A helical minibinder against a phage glycosyltransferase-type protein

Our starting design is a 72-residue minibinder that lays its second and third helices against a Glyco_tranf_GTA_type domain-containing protein from an uncultured Caudovirales phage. Every structure and outcome here is a computed prediction, and none comes from an experiment.

Target sequence: MSKVLLIVPTRGRPEKAQEFYDAFKDNSPLTDLVFGLDDDDVEYPRIPGVMYEVNPRAMMNGTLNLIAKKYADQYDYIAFMGDDHRIRTPEWDIRLTEAIKGISHGIAYGNDLLQGENLPTAVLINTSIVRRLGFMAPPAMKHLYLDNFWRDMGKAIGSLRYLDDVIIEHMHYLNGKAEEDAGYQEVNSSAIAMHDYNAYQNYVTHNFEIDKAKLS

Starting design: MSEEIRELRATFERAKRIVEEEGGLEALREGLRLLRAEVARNPDADEEYMRRYFSLKRRLRDIYAEVMEARR

The predicted pose of the binder on its target:
């Protein structure tokens, strides 16, 4: 049957990882959870029944891609959420996989109560995308614009599916749902934001159409 | 076979019976809950135990799918 791997990169926030798990555990019948940890980070208490992948620091996207590639032949779907997402809708994984059932290289997402349909800030994709492209999101970005990639590629290949009633809430400090911490400050720095903006613009200019063709 | 693995397999057999007899998503959710509760009783689980746990979860999902297909 359909198998989902949910990859959650996390750094410096073991309490948020625990809160993530508490929202995940009873809502996710198709899904195995893996936390992606950095080997130079604080110790994370291990939650029974959860997978952990510890790697040298590679930023959020680097960690995501390492784990997605490692498991690409073992799961039918790969999902991504931040440790600041909270699954609210029971069986979200059944709902999203059903939305792209029978679609080659499908990309599905729910409503994060912040960006909604505008951006797939939490996403589920056919693992075929990872097998064809060699990544879940273009490795040039470190942290930002991954959701822009999933939206833009999904639209371009006609495989993007949004379910407004599947709630995967984004607990962001800018909408009053979380406090700003060092992780948010690092990601929101103008240097990282500028780097990732330029990286995505360069990807769109030089690589997007090549990768789109691999998915056609 | 360790006592922990025997207990895990026994819990899997209970979960399997629930899914086969009742069918439907509630049965799958309950079976998965039993397995999750069992792994929580073994906080010092080694690699072999965890491999078995994830394998048995997969088997339970496959049994669910077979039951649902047979009911179609």
């Amino acid at each position: 049957m359909s198998k989902v791997l949910l990859i959650v990169p996390t750094r410096g926030r073991p309490e948020k990882a625990q809160e993530f798990y508490d929202a995940f555990k009873d809502n996710s019948p198709l899904t195995d959870l893996v936390f992606g940890l950095d080997d130079d980070d604080v110790e994370y208490p291990r939650i029974p029944g959860v997978m952990y992948e510890v790697n040298p620091r590679a930023m959020m996207n680097g960690t995501l891609n390492l784990i997605a590639k490692k498991y690409a032949d073992q799961y039918d779907y790969i999902a991504f959420m931040g440790d600041d997402h909270r699954i609210r809708t029971p069986e979200w994984d059944i709902r999203l996989t059903e939305a792209i059932k029978g679609i080659s290289h499908g990309i599905a997402y729910g409503n994060d109560l912040l960006q909604g349909e505008n951006l797939p800030t939490a996403v589920l994709i056919n693992t075929s995308i990872v097998r064809r492209l060699g990544f879940m999101a273009p490795p040039a970005m470190k942290h930002l614009y991954l959701d822009n990639f999933w939206r833009d590629m999904g639209k371009a290949i006609g495989s993007l599916r949004y379910l407004d009633d599947v709630i995967i809430e984004h607990m962001h400090y800018l909408n009053g749902k979380a406090e700003e911490d060092a992780g948010y400050q690092e990601v929101n720095s103008s240097a990282i934001a500028m780097h990732d903006y330029n990286a995505y613009q360069n990807y769109v200019t030089h690589n997007f159409e090549i990768d789109k063709a691999k998915l056609s | 076979m360790s006592e922990e693995i025997r207990e895990l397999r026994a819990t899997f057999e209970r979960a399997k019976r629930i899914v086969e007899e009742e069918g439907g998503l509630e049965a799958l959710r309950e079976g998965l809950r039993l397995l999750r509760a069992e792994v929580a009783r073994n906080p010092d689980a080694d690699e072999e135990y965890m491999r078995r746990y994830f394998s048995l979860k997969r088997r339970l999902r496959d049994i669910y799918a077979e039951v649902m297909e047979a009911r179609r």

On the binder's second helix, Leu25, Arg29 and Leu32 lie around the target's Pro29, Glu91 and Ile94, while Arg36 reaches the target's Lys25 and Asp26. On the third helix, Phe54, Lys57 and Arg61 gather around the target's Asp32. Each new design is compared with its parent, the best design up to that point.

Design 1. Variant Arg29His is predicted to behave as an improved binder. On the second helix, the arginine forms a salt bridge with the target's Glu91. Histidine hydrogen-bonds to that glutamate and also rests against it and the target's Pro29, which the binder's Leu28 now touches too. A compact polar ring seems to suit this spot, and this becomes the parent.

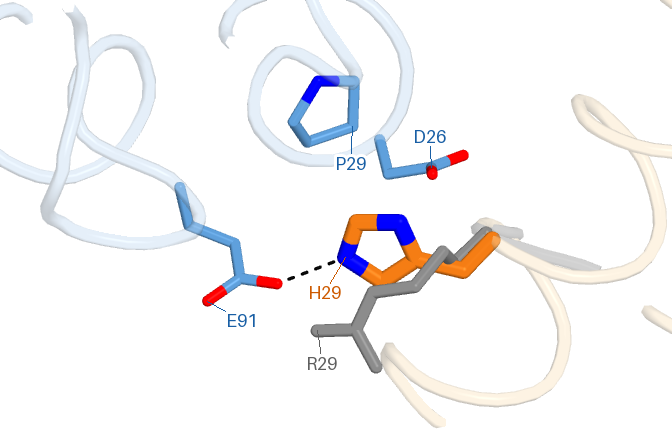
Arg29His beside the target's Asp26, Pro29 and Glu91, with the old side chain gray, the new one orange and target residues blue. Dashes in these pictures mark polar contacts in a single prediction; some don't hold up in repeat predictions, and the text doesn't count them.

Design 2. In the Phe54Tyr variant, predicted recognition of the target is far poorer than in the parent. Phe54, on the third helix, lies against the target's Asp32 and Met51. With tyrosine, the binder cannot be placed reliably. Perhaps the added hydroxyl finds no room or no partner. We keep phenylalanine.

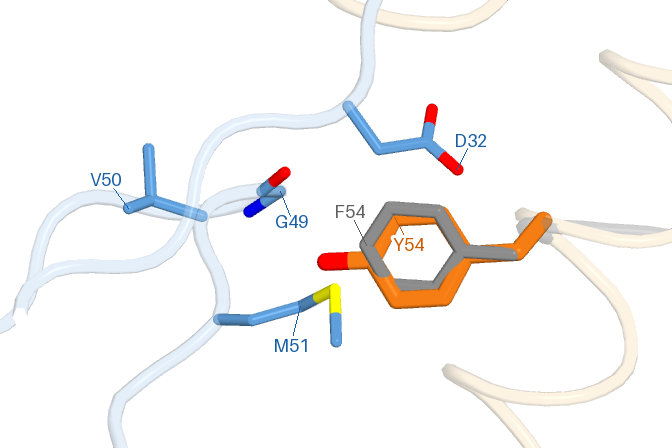
Phe54Tyr overlaid on the parent's pose, with the target's Asp32, Gly49, Val50 and Met51.

Design 3. The Leu28Phe + Lys57Gln variant shows sharply reduced binding in the prediction. In the parent, Leu28 touches the target's Pro29, and Lys57 pairs with the target's Asp32. The variant has no dependable binding position. A bulkier ring or the missing charge could be responsible, and we take neither mutation forward.

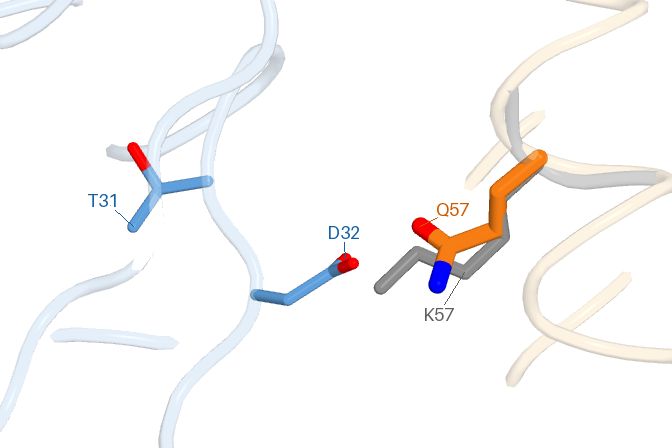
Lys57Gln overlaid on the parent's pose, with the target's Thr31 and Asp32.

Design 4. Following Lys57Arg, predicted affinity stays about level with the parent's. Arginine preserves the salt bridge to the target's Asp32 and adds a hydrogen bond to the backbone of its Thr31. Meanwhile the binder's Arg61 loses its bond to the backbone of the target's Pro29, which may offset the gain. Either positive side chain appears to serve, and lysine stays.

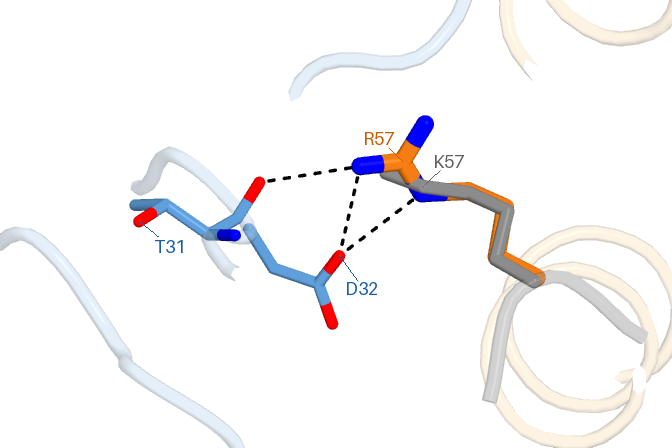
Lys57Arg with the target's Thr31 and Asp32.

Design 5. Variant Leu25Ala is modelled as a severely compromised binder. Leucine, on the second helix, fits against the target's Glu91 and Ile94, whereas alanine only grazes Glu91. The likely cost is the lost hydrophobic contact with the isoleucine, which a lone methyl group cannot reach. Leucine stays.

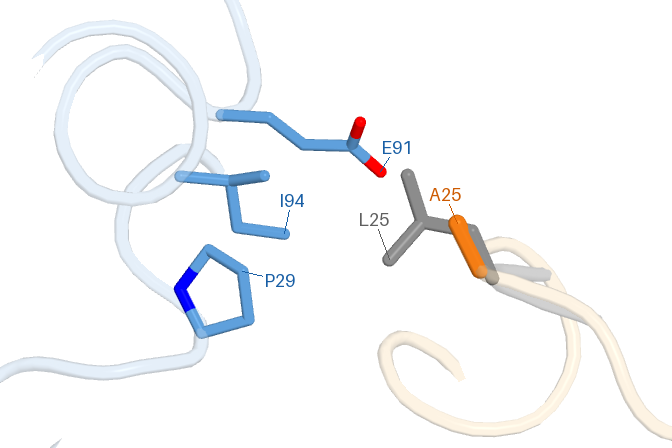
Leu25Ala with the target's Pro29, Glu91 and Ile94.

Design 6. With Arg36Lys + Arg61Tyr, computed recognition falls far below the parent's. Arg36 lies along the target's Lys25, hydrogen-bonds to its backbone and pairs with Asp26. Arg61 bonds to the backbone of the target's Pro29 and Thr31, touches Leu30 and pairs with Asp32. With both networks altered, the model finds no convincing arrangement. We cannot divide the blame, and the parent stands.

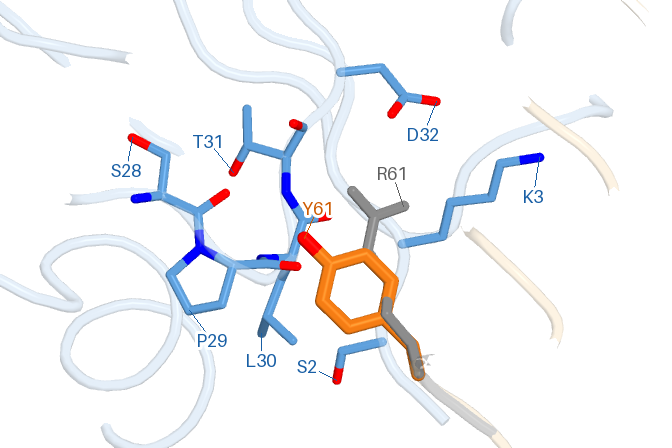
Arg61Tyr overlaid on the parent's pose, with target residues including Pro29, Leu30, Thr31 and Asp32.

Design 7. The Lys57Glu variant shows greatly reduced predicted binding. A negative charge replaces the positive partner of the target's Asp32, and the binder's placement becomes uncertain. Since arginine is tolerated here, the natural inference is that a salt bridge has given way to repulsion. We keep lysine.

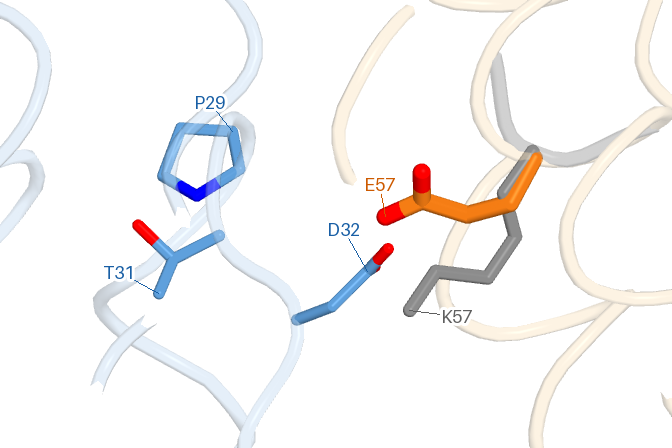
Lys57Glu overlaid on the parent's pose, with the target's Pro29, Thr31 and Asp32.

Design 8. After Met68Ile, computed affinity is essentially maintained. This position lies near the end of the third helix, and neither side chain makes a lasting contact with the target, which probably explains the indifference. The parent is unchanged.

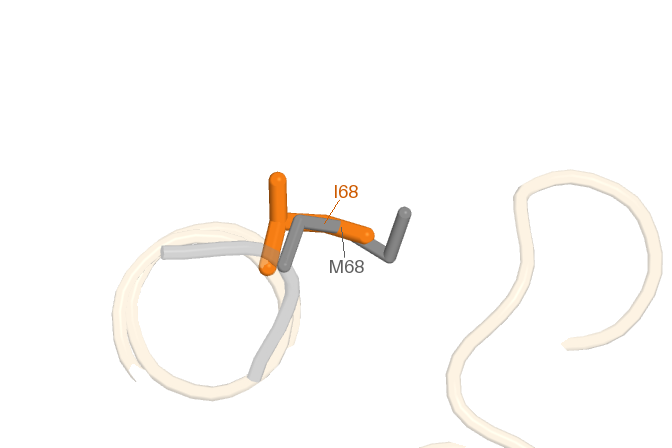
Met68Ile, with no target residue near enough to be drawn.

Design 9. Variant Ala65Phe is expected to be a better binder than its parent. Ala65, on the third helix, touches the target's Met1 in the starting design but has no steady partner in the current parent. Phenylalanine reaches the target's Leu30, plausibly covering a hydrophobic loop residue that alanine is too short to meet. This is our new parent.

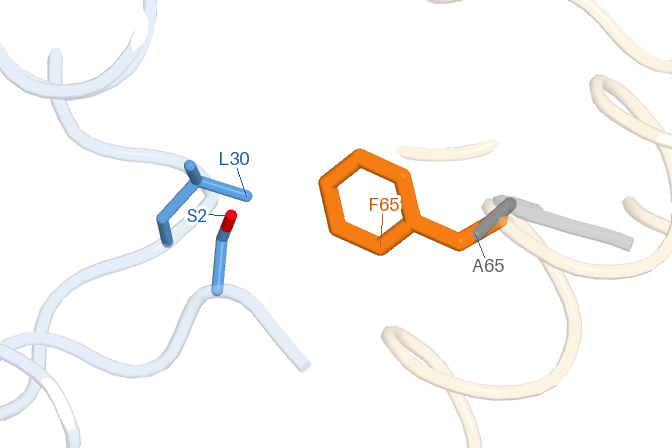
Ala65Phe with the target's Ser2 and Leu30.

Design 10. In the Leu25Asp + Arg61Met variant, modelled recognition is much poorer. The binder gives up leucine's contacts with the target's Glu91 and Ile94, along with arginine's polar bonds from Pro29 to Asp32, and no reliable complex emerges. Aspartate beside a glutamate and an isoleucine is a reasonable suspect, given the alanine result, but methionine may contribute. Both mutations are dropped.

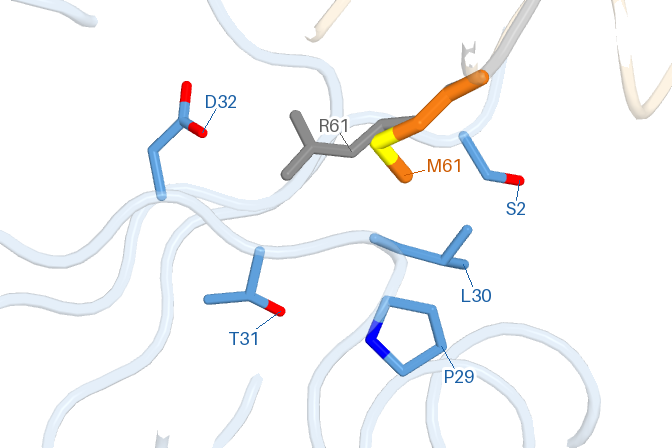
Arg61Met overlaid on the parent's pose, with target residues including Pro29, Leu30, Thr31 and Asp32.

Design 11. The Met50Glu + Arg61Leu variant shows improved binding in the model. Both mutations lie on the third helix. Glutamate gives up methionine's contact with the target's Gly49. Leucine keeps the contact with the target's Leu30 but sheds arginine's backbone hydrogen bonds and its salt bridge to Asp32. In return, the binder's Phe54 gains the target's Gly49 and Val50, and Lys57 bonds to the backbone of Thr31. The helix may be settling more snugly, although we cannot credit either mutation alone. Both go into the new parent.

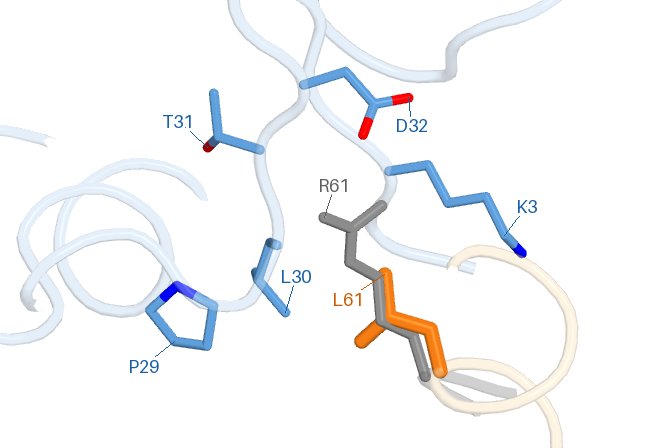
Arg61Leu with the target's Lys3, Pro29, Leu30, Thr31 and Asp32.

Design 12. Following Phe54Ala + Phe65Ile, predicted affinity decreases steeply. In the parent, Phe54 spans the target's Asp32, Gly49, Val50 and Met51, while Phe65 meets its Leu30. Without the two rings, the binder has no well-defined position. Lost hydrophobic surface is a likely cause, though the share of each site is unknown. Both phenylalanines stay.

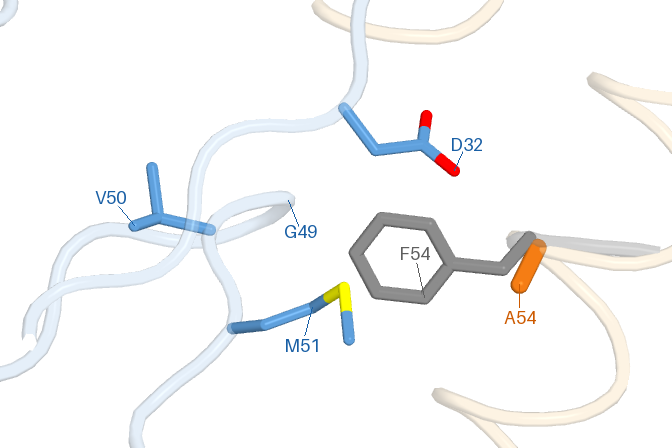
Phe54Ala overlaid on the parent's pose, with the target's Asp32, Gly49, Val50 and Met51.

Design 13. Variant Arg36Asp + Arg58Gln is predicted to be a badly compromised binder. Aspartate replaces the positive partner of the target's Asp26 with a like charge. Glutamine replaces a third-helix arginine that lies against the target's Lys3 and bonds to the backbone of Gln74. The model cannot seat this variant with confidence, and either change could be the cause. We retain both arginines.

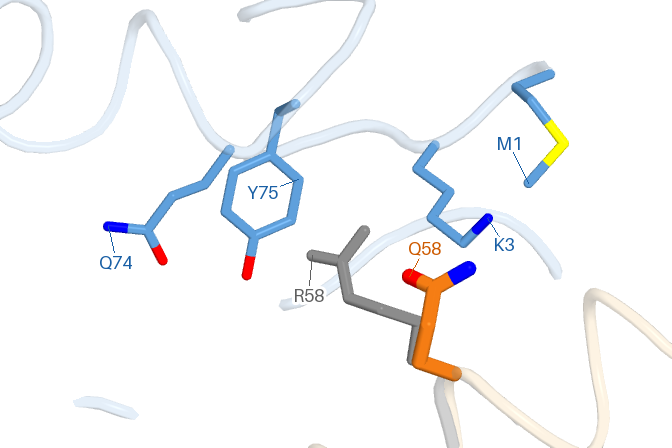
Arg58Gln overlaid on the parent's pose, with the target's Met1, Lys3, Gln74 and Tyr75.

Design 14. In the Arg58Glu variant, predicted recognition is far weaker than in the parent. Arginine sits close to the like charge of the target's Lys3, and glutamate does turn that into a salt bridge. But the Gln74 backbone bond disappears, the binder's Leu28 leaves the target's Pro29, and Phe54 leaves Val50. Arginine's reach and hydrogen bonding may matter more to the fit than charge matching does, so it stays.

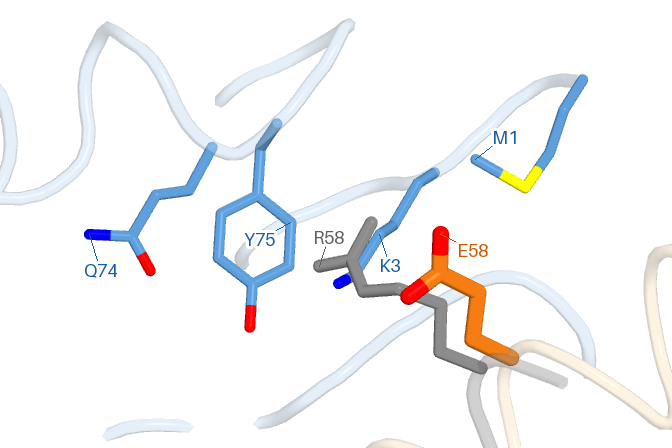
Arg58Glu with the target's Met1, Lys3, Gln74 and Tyr75.

Design 15. The Val39Ile variant shows roughly unchanged binding in the prediction. Both side chains reach from the second helix to the target's Pro48 and Gly49. The binder's Leu61 picks up a contact with the target's Lys3, to no evident benefit. The loop seems to accept either branched side chain, and we keep valine.

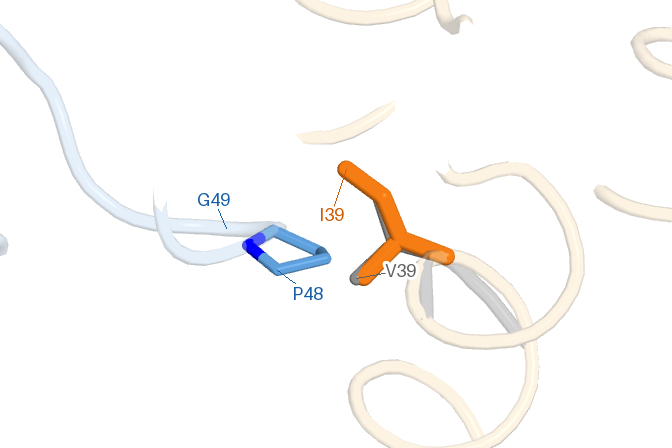
Val39Ile with the target's Pro48 and Gly49.

Design 16. With Tyr53His, computed affinity drops far below the parent's. Tyrosine, on the third helix, rests against the target's Gly49, and with histidine no trustworthy placement is found. A larger ring may cover the exposed backbone at glycine better, but this contact alone hardly explains so large a loss. Tyrosine stays.

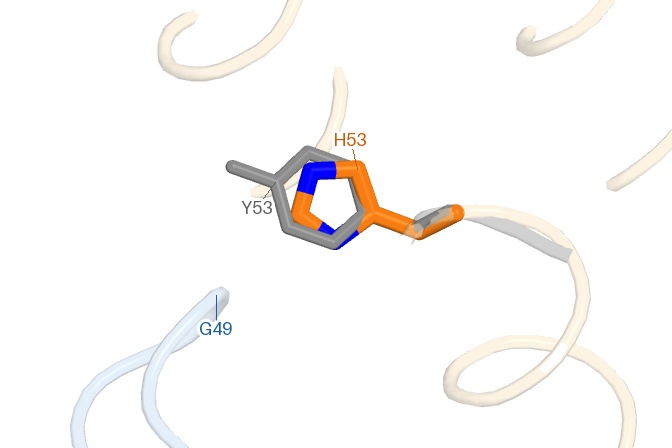
Tyr53His overlaid on the parent's pose, with the target's Gly49.

The best design overall is design 11, which carries Arg29His + Met50Glu + Arg61Leu + Ala65Phe. It is predicted to bind far better than the start, with a confidently modelled interface.

Final design: MSEEIRELRATFERAKRIVEEEGGLEALHEGLRLLRAEVARNPDADEEYERRYFSLKRRLLDIYFEVMEARR

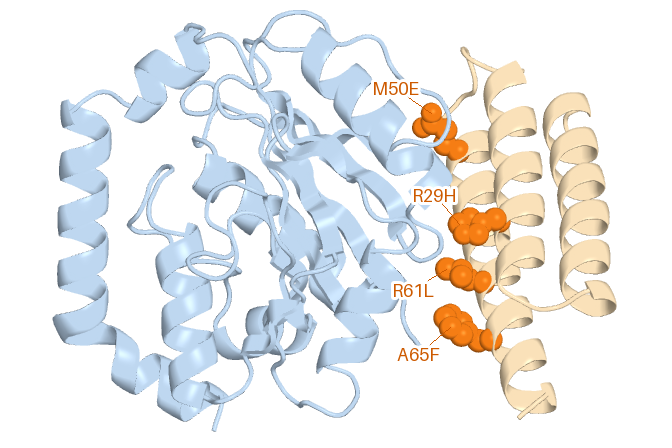
The final complex, with the target pale blue, the binder pale orange and the side chains that differ from the start as orange spheres.

So what does this target want? On the binder's second helix, the predictions favor a substantial hydrophobic side chain at 25 against the target's Ile94, histidine at 29 between the target's Pro29 and Glu91, and valine or isoleucine at 39. Arginine at 36, facing the target's Asp26, looks worth keeping, though it is only ever changed alongside another residue.

On the third helix, they favor tyrosine at 53 and phenylalanine at 54 by the target's Gly49 loop, a positive charge at 57 for its Asp32, and arginine at 58 reaching its Gln74 backbone. The target's Leu30 is well served by phenylalanine at 65 and by leucine at 61, the latter tested only together with Glu50.

The predictions argue against shrinking the binder's residue 25, putting histidine at 53, adding a hydroxyl at 54, and reversing the charge at 57 or 58, even where that creates a salt bridge.